The target was a [ribosomal protein bS18]-alanine N-acetyltransferase from Bacillota, possibly represented by a single domain. Its binding site combined a stretch of helix, several strands and neighboring loops, and the binder was a 69-residue minibinder. Binding was never measured; all structures and effects described here came from a model that predicts structure.

Target sequence: MKRGRLMADIIIAPMTSGQVEAVAAIEKECFSTPWSNKAFSDAVESELYAYITAIAGEDGTVAGYAGMQVVLDEAEITNIAVAAPYRKRGIAVKLLEGLEMICRKKNVKYLHLEVRESNTAARSLYGKMGFEIDGIRKSFYQKPTENAVLMTKVL

Starting binder: MTKEERELAKEVTREQVKGKKKNDSSVLSPRIFKRYMKGLLEEIGKPDIIKEFLEIVDDIIDKELFGLN

Each mutant was built on the current lead, initially the starting binder, and compared with it. All substitutions were in the binder.

The first mutant combined S25T and I61T. Binder loop residue Ser25 had packed against target Trp35, Ala39 and Tyr49, hydrogen bonding to the latter two, while Ile61 in helix 3 only grazed target Arg137. The mutant was predicted to bind far worse. The model could not place it reliably, leaving open whether the branched threonine fitted poorly or helix 3 needed its hydrophobic residue.

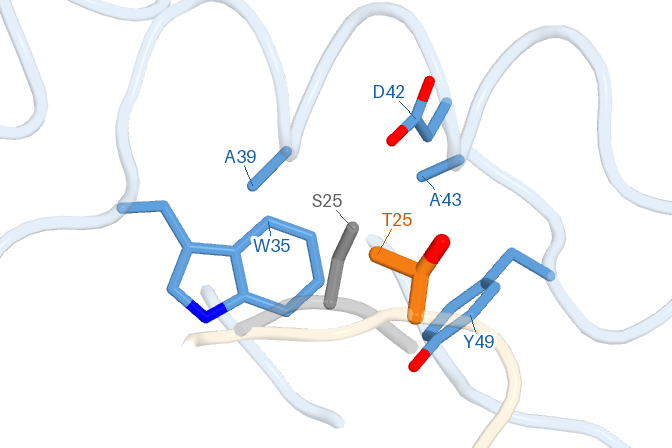
S25T beside target Trp35, Ala39 and Tyr49, with the old side chain gray, the new one orange and target residues blue. The close-ups each come from a single predicted structure, whose polar contacts are dashed; some don't hold up in repeat predictions, and the text doesn't count them.

N23A and R31N came next. The binder's Asn23 had hydrogen bonded to the backbone of target Thr33 and Pro34. Its Arg31, in helix 2, had formed salt bridges with target Glu76, Glu114 and Asp134 and contacted His112, Leu113 and Leu150. The pair was predicted to be highly deleterious. No dependable complex emerged, plausibly because alanine has no side-chain hydrogen bonds and asparagine lacks arginine's reach and charge.

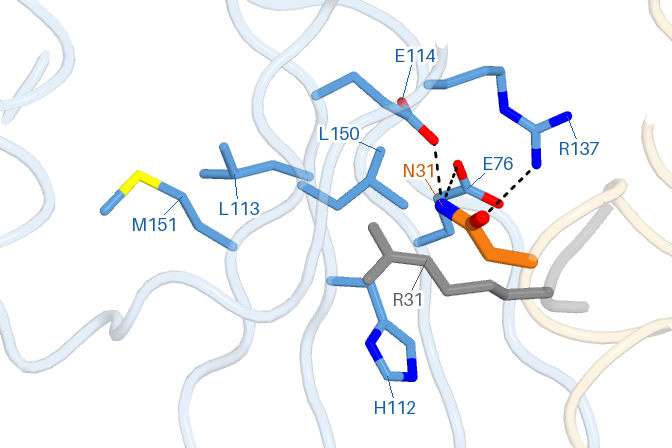
R31N near target Glu76, His112 and Glu114.

S25N, L28E and R35S altered binder Ser25, by target Tyr49; Leu28, which rested on target Leu48; and Arg35, which lay against target Leu72 and Glu74 and paired with Asp73. This mutant underperformed badly in silico. Its position was uncertain, but adding a negative charge and removing a positive one probably suited this acidic surface poorly.

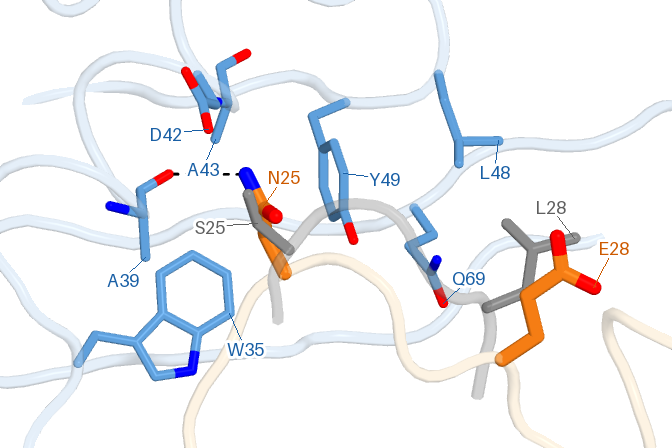
S25N and L28E with target Trp35, Leu48 and Tyr49.

Another mutant carried V27A, L68N and N69Q. Binder Val27 had made a backbone hydrogen bond to target Gln69, and the two C-terminal residues had no persistent contacts. It was predicted to bind better and became the current lead. Ala27 kept the bond, which needs no particular side chain, and the tail still made no lasting contact, so the interface did not explain the gain.

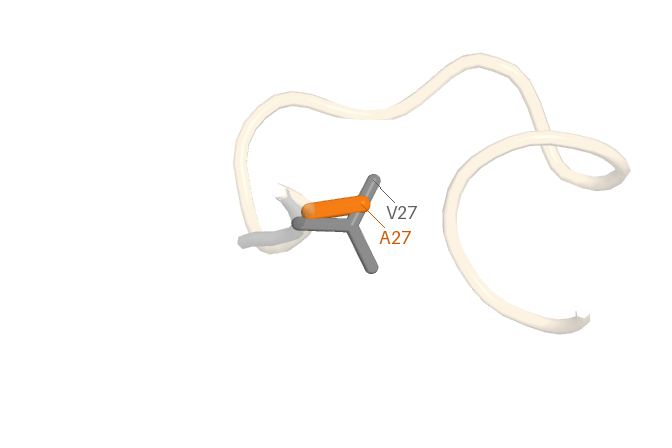
V27A, with no target residue near enough to draw.

I32D was paired with I61E. Binder Ile32, in helix 2, had packed against target Gln69, Val71, Glu74, Ala75 and Glu76, whereas Ile61 merely brushed Arg137. By the model, this mutant was far less likely to bind. No reliable arrangement was found; an aspartate at 32 would presumably lose the nonpolar packing and repel the target's glutamates, although I61E may also have contributed.

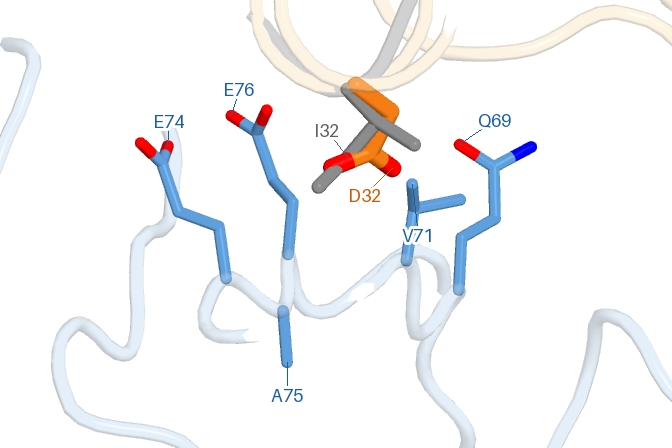
I32D, overlaid on the earlier design's pose, among target Val71, Glu74 and Glu76.

R35L and Y36A replaced the binder arginine that paired with target Asp73 and the tyrosine that lay on target Val71. They were predicted to be severely damaging. Leu35 retained only packing on target Glu74, Ala36 had no steady partner, and binder Arg31 lost its bonds to target Leu113 and Glu114. Helix 2 may have loosened without the charge and bulk at these positions.

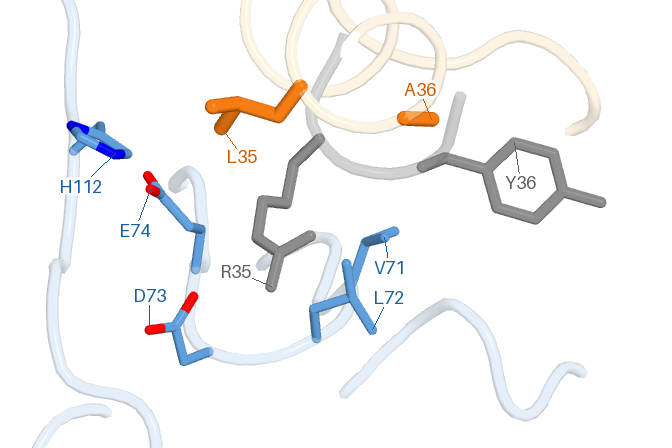
R35L and Y36A facing target Val71, Leu72, Asp73 and Glu74.

A27G, L28Y and R35Y changed the binder residues contacting target Gln69, Leu48 and the Leu72–Glu74 turn, respectively. Much worse binding was predicted. Gly27 and Tyr28 preserved their predecessors' contacts, but Tyr35 touched only target Glu74. Despite gains elsewhere, including a hydrogen bond from binder Lys18 to target Tyr49, the missing salt bridge to Asp73 was a plausible cost, as was glycine's flexibility.

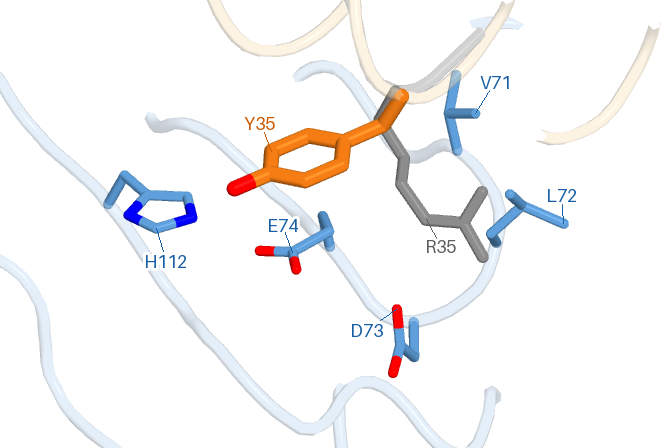
R35Y next to target Leu72, Asp73 and Glu74.

In the R31Q, R35H and I61V mutant, the substituted binder residues had engaged the acidic cluster around target Glu76, the turn at Asp73 and, marginally, Arg137. The combination was predicted to be strongly deleterious. It could not be docked with confidence, perhaps because glutamine and a mostly uncharged histidine cannot replace arginine salt bridges.

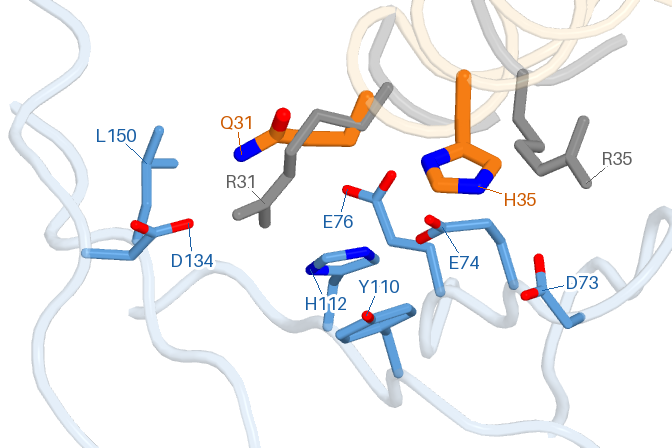
R31Q and R35H with target Asp73, Glu76, His112 and Asp134.

R31K, R35S and F66L affected the same arginines and binder Phe66, which had packed on target Arg137 and Phe140. The mutant fell far short of the current lead in silico. Lys31 reached target His112 and Asp134 but not Glu76, Glu114 or Leu113; Ser35 touched only Glu74, and Leu66 moved to Ser139. Charge alone seemed insufficient at 31, where arginine's broad guanidinium group can engage several partners, though the other substitutions clouded this inference.

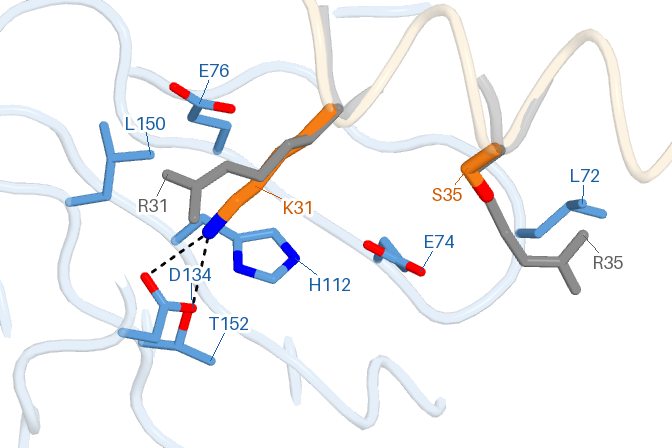
R31K and R35S near target Glu74, Glu76, His112 and Asp134.

N23M and R31H exchanged the binder asparagine bonded to the backbone of target Thr33 and Pro34, and the arginine in the acidic cluster. Predicted binding was far worse. The model settled on no trustworthy complex; methionine probably could not supply those hydrogen bonds, nor histidine span the target's carboxylates.

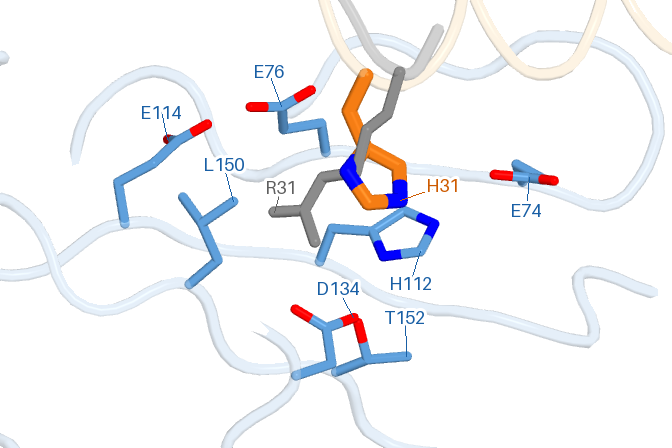
R31H among target Glu76, His112, Glu114 and Asp134.

S29T, I32L and F66V were introduced together. Binder Ser29 had hydrogen bonded to target Gln69 and Glu76, Ile32 had sat against the strands around Val71, and Phe66 against Arg137 and Phe140. The set was predicted to be advantageous and was carried forward. Thr29 and Leu32 kept the same partners, while Val66 shifted to target Gln142. Binder Leu28 gained target Val71 and Arg35 added a salt bridge to Glu74, although the Arg31 bridge to Glu114 and the Tyr36 contact with Val71 disappeared. Helix 2 may have seated better, but no single substitution could be credited.

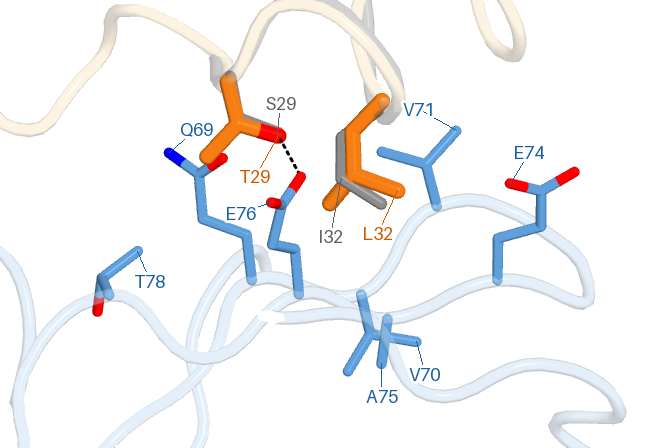
I32L and S29T against target Gln69, Val71, Glu74 and Glu76.

L28N and V66S replaced binder residues packed on target Leu48 and Val71, and on Gln142, respectively. The model rated this mutant much less likely to bind. Both new side chains only skimmed the target, and the binder's tail lost contacts with target Thr33, Phe140 and Tyr141. A small polar residue at 28 was probably a poor match for the hydrophobic patch.

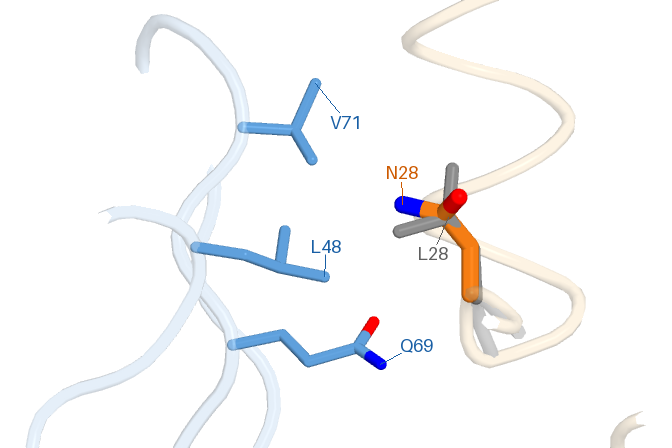
L28N beside target Leu48, Gln69 and Val71.

N23Q and S25V followed. Binder Asn23 had bonded to the backbone of target Thr33 and Pro34 and lain on Trp35; Ser25 had contacted Ala39 and Tyr49. This mutant outperformed the current lead in silico and replaced it. Gln23 bonded to the backbone of target Pro34 and Ser36, while Val25 extended its packing to Trp35 and Asp42 and kept the backbone bond to Tyr49. The longer amide and fuller nonpolar contact could each have helped. Valine resembles threonine in shape, suggesting that the earlier S25T mutant suffered from polarity or from I61T rather than from branching.

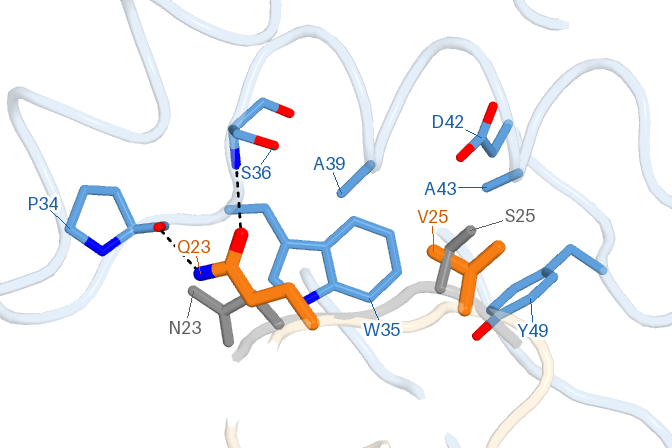
S25V and N23Q with target Pro34, Trp35, Ser36, Asp42 and Tyr49.

V25A, L32I and V66Y altered binder Val25, set between target Trp35 and Tyr49; Leu32, by Val71; and Val66, now only glancing off Ser139 and Phe140. The mutant was predicted to bind worse. Ala25 lost target Trp35 and Asp42, Ile32 kept the same partners, and Tyr66 reached Arg137 and Phe140. Underfilling at 25, and binder Leu28 losing target Val71, may have outweighed gains such as the restored Arg31 bridge to target Glu114.

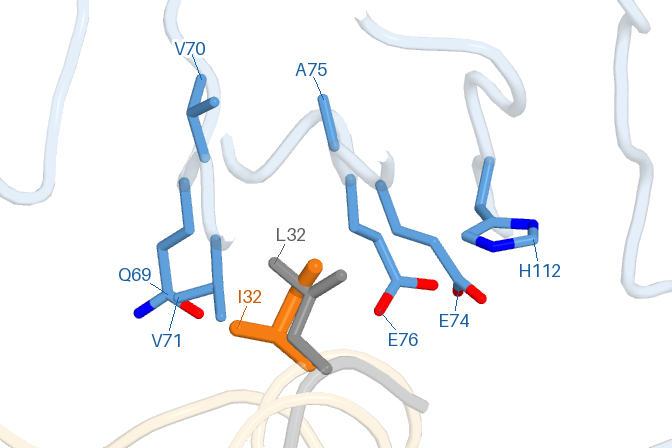
L32I against target Gln69, Val71, Glu74 and Glu76.

L28P, R31Q and V66T involved the binder leucine on target Leu48 and Val71, the arginine bridging Glu76 and Asp134, and the lightly engaged Val66. They were predicted to be very damaging. Pro28 left the hydrophobic patch, Gln31 contacted target Glu76, His112 and Arg137 without salt bridges, and Thr66 met Gln142. The lost packing and charge pairing probably both mattered, and binder Lys34 now lay close to the like-charged target Arg137.

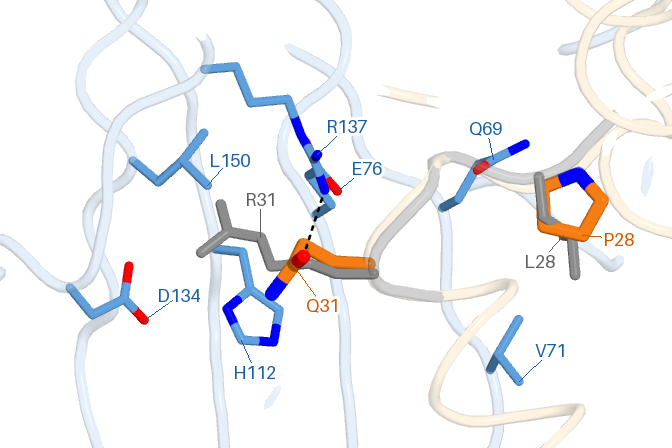
R31Q and L28P near target Val71, Glu76, His112 and Asp134.

A further mutant carried V25M, T29R and N68T. Binder Val25 had packed between target Trp35 and Tyr49, Thr29 had hydrogen bonded to Gln69 and Glu76, and Asn68 had no stable partner. It underperformed in silico. Met25 kept valine's contacts, Arg29 traded the Glu76 hydrogen bond for bonds to target Thr78 and Glu114, and Thr68 gained a backbone bond to Phe140. Binder Asp62 lost its salt bridge to target Arg137, but the contacts did not clearly explain the decline.

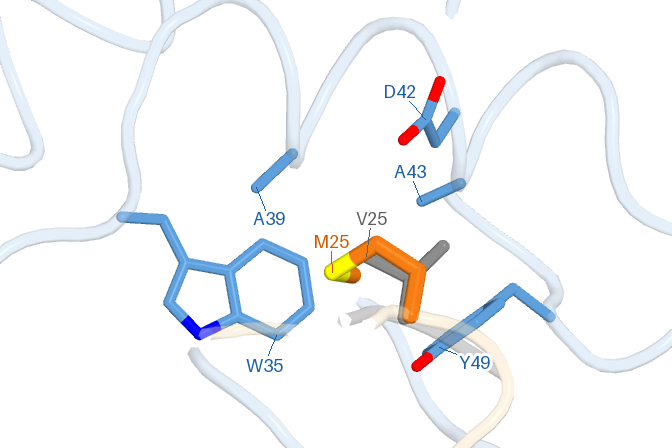
V25M among target Trp35, Ala39, Asp42 and Tyr49.

V25N, P30Y and L32Y replaced binder residues resting on target Trp35 and Tyr49, on Arg137, and on the strands around Val71. This combination was predicted to be highly deleterious. Its placement was unreliable; the tyrosines may have crowded helix 2 against the target, and asparagine may have been too polar at 25.

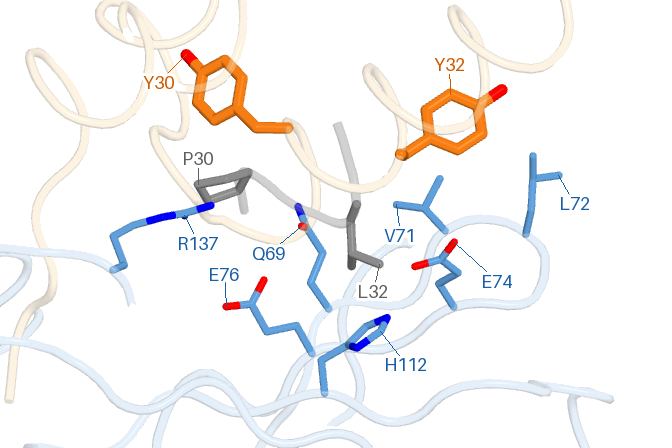
L32Y and P30Y with target Val71, Glu74, Glu76 and Arg137.

K10E, T29V and L32M changed binder Lys10, in helix 1 without lasting target contact; Thr29, bonded to target Glu76; and Leu32, packed by Val71. By the model, binding was far less likely. No credible complex was obtained. Valine lacks the hydroxyl for target Glu76, a possible cause, though the flexible methionine or the charge reversal could also have been responsible.

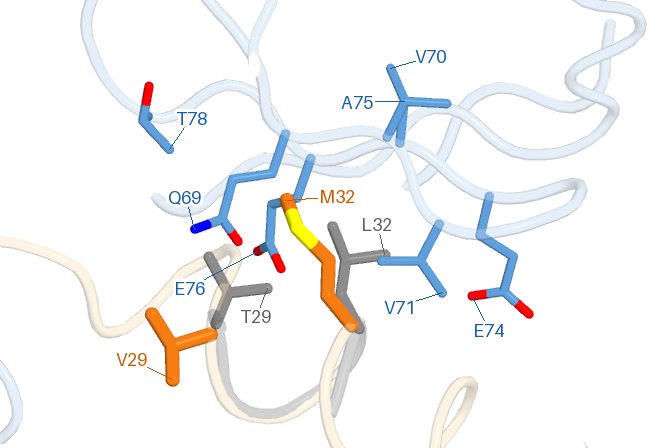
L32M and T29V, overlaid on the earlier design's pose, near target Gln69, Val71 and Glu76.

The best design overall carried N23Q, S25V, V27A, S29T, I32L, F66V, L68N and N69Q. It was predicted to bind far better than the starting binder, with a confidently modelled interface.

Final binder: MTKEERELAKEVTREQVKGKKKQDVSALTPRLFKRYMKGLLEEIGKPDIIKEFLEIVDDIIDKELVGNQ

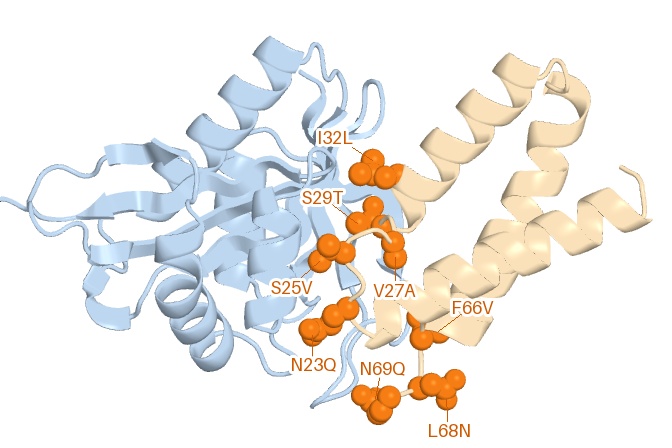
The final complex, with the target pale blue, the binder pale orange and side chains that differ from the start as orange spheres.

For this target, the predictions favored a binder whose interface centered on the loop from 23 to 29 and the adjoining helix 2. They favored arginine at binder position 31, facing target Glu76 and Asp134, and at 35, facing Asp73 and Glu74. Medium-sized aliphatic residues suited the nonpolar contacts: valine at 25 against target Trp35 and Tyr49, leucine at 28 against Leu48 and Val71, and leucine or isoleucine at 32 against the strands. An amide at 23 served the target's backbone near Pro34, and a small hydroxyl residue at 29 served Glu76. Binder positions 25, 27 and 29 also bonded through their backbone, while Pro30, Asp62 and Leu65 supported the interface at target Arg137 and Phe140.

The predictions disfavored replacing either arginine, even with lysine at 31, putting polar residues or proline at 28, putting acidic or aromatic residues at 32, and removing the hydroxyl at 29. Every mutant that altered binder Ile61 also fared poorly, despite its minimal contact. Because substitutions were always made in combination, these preferences remained inferences about individual positions.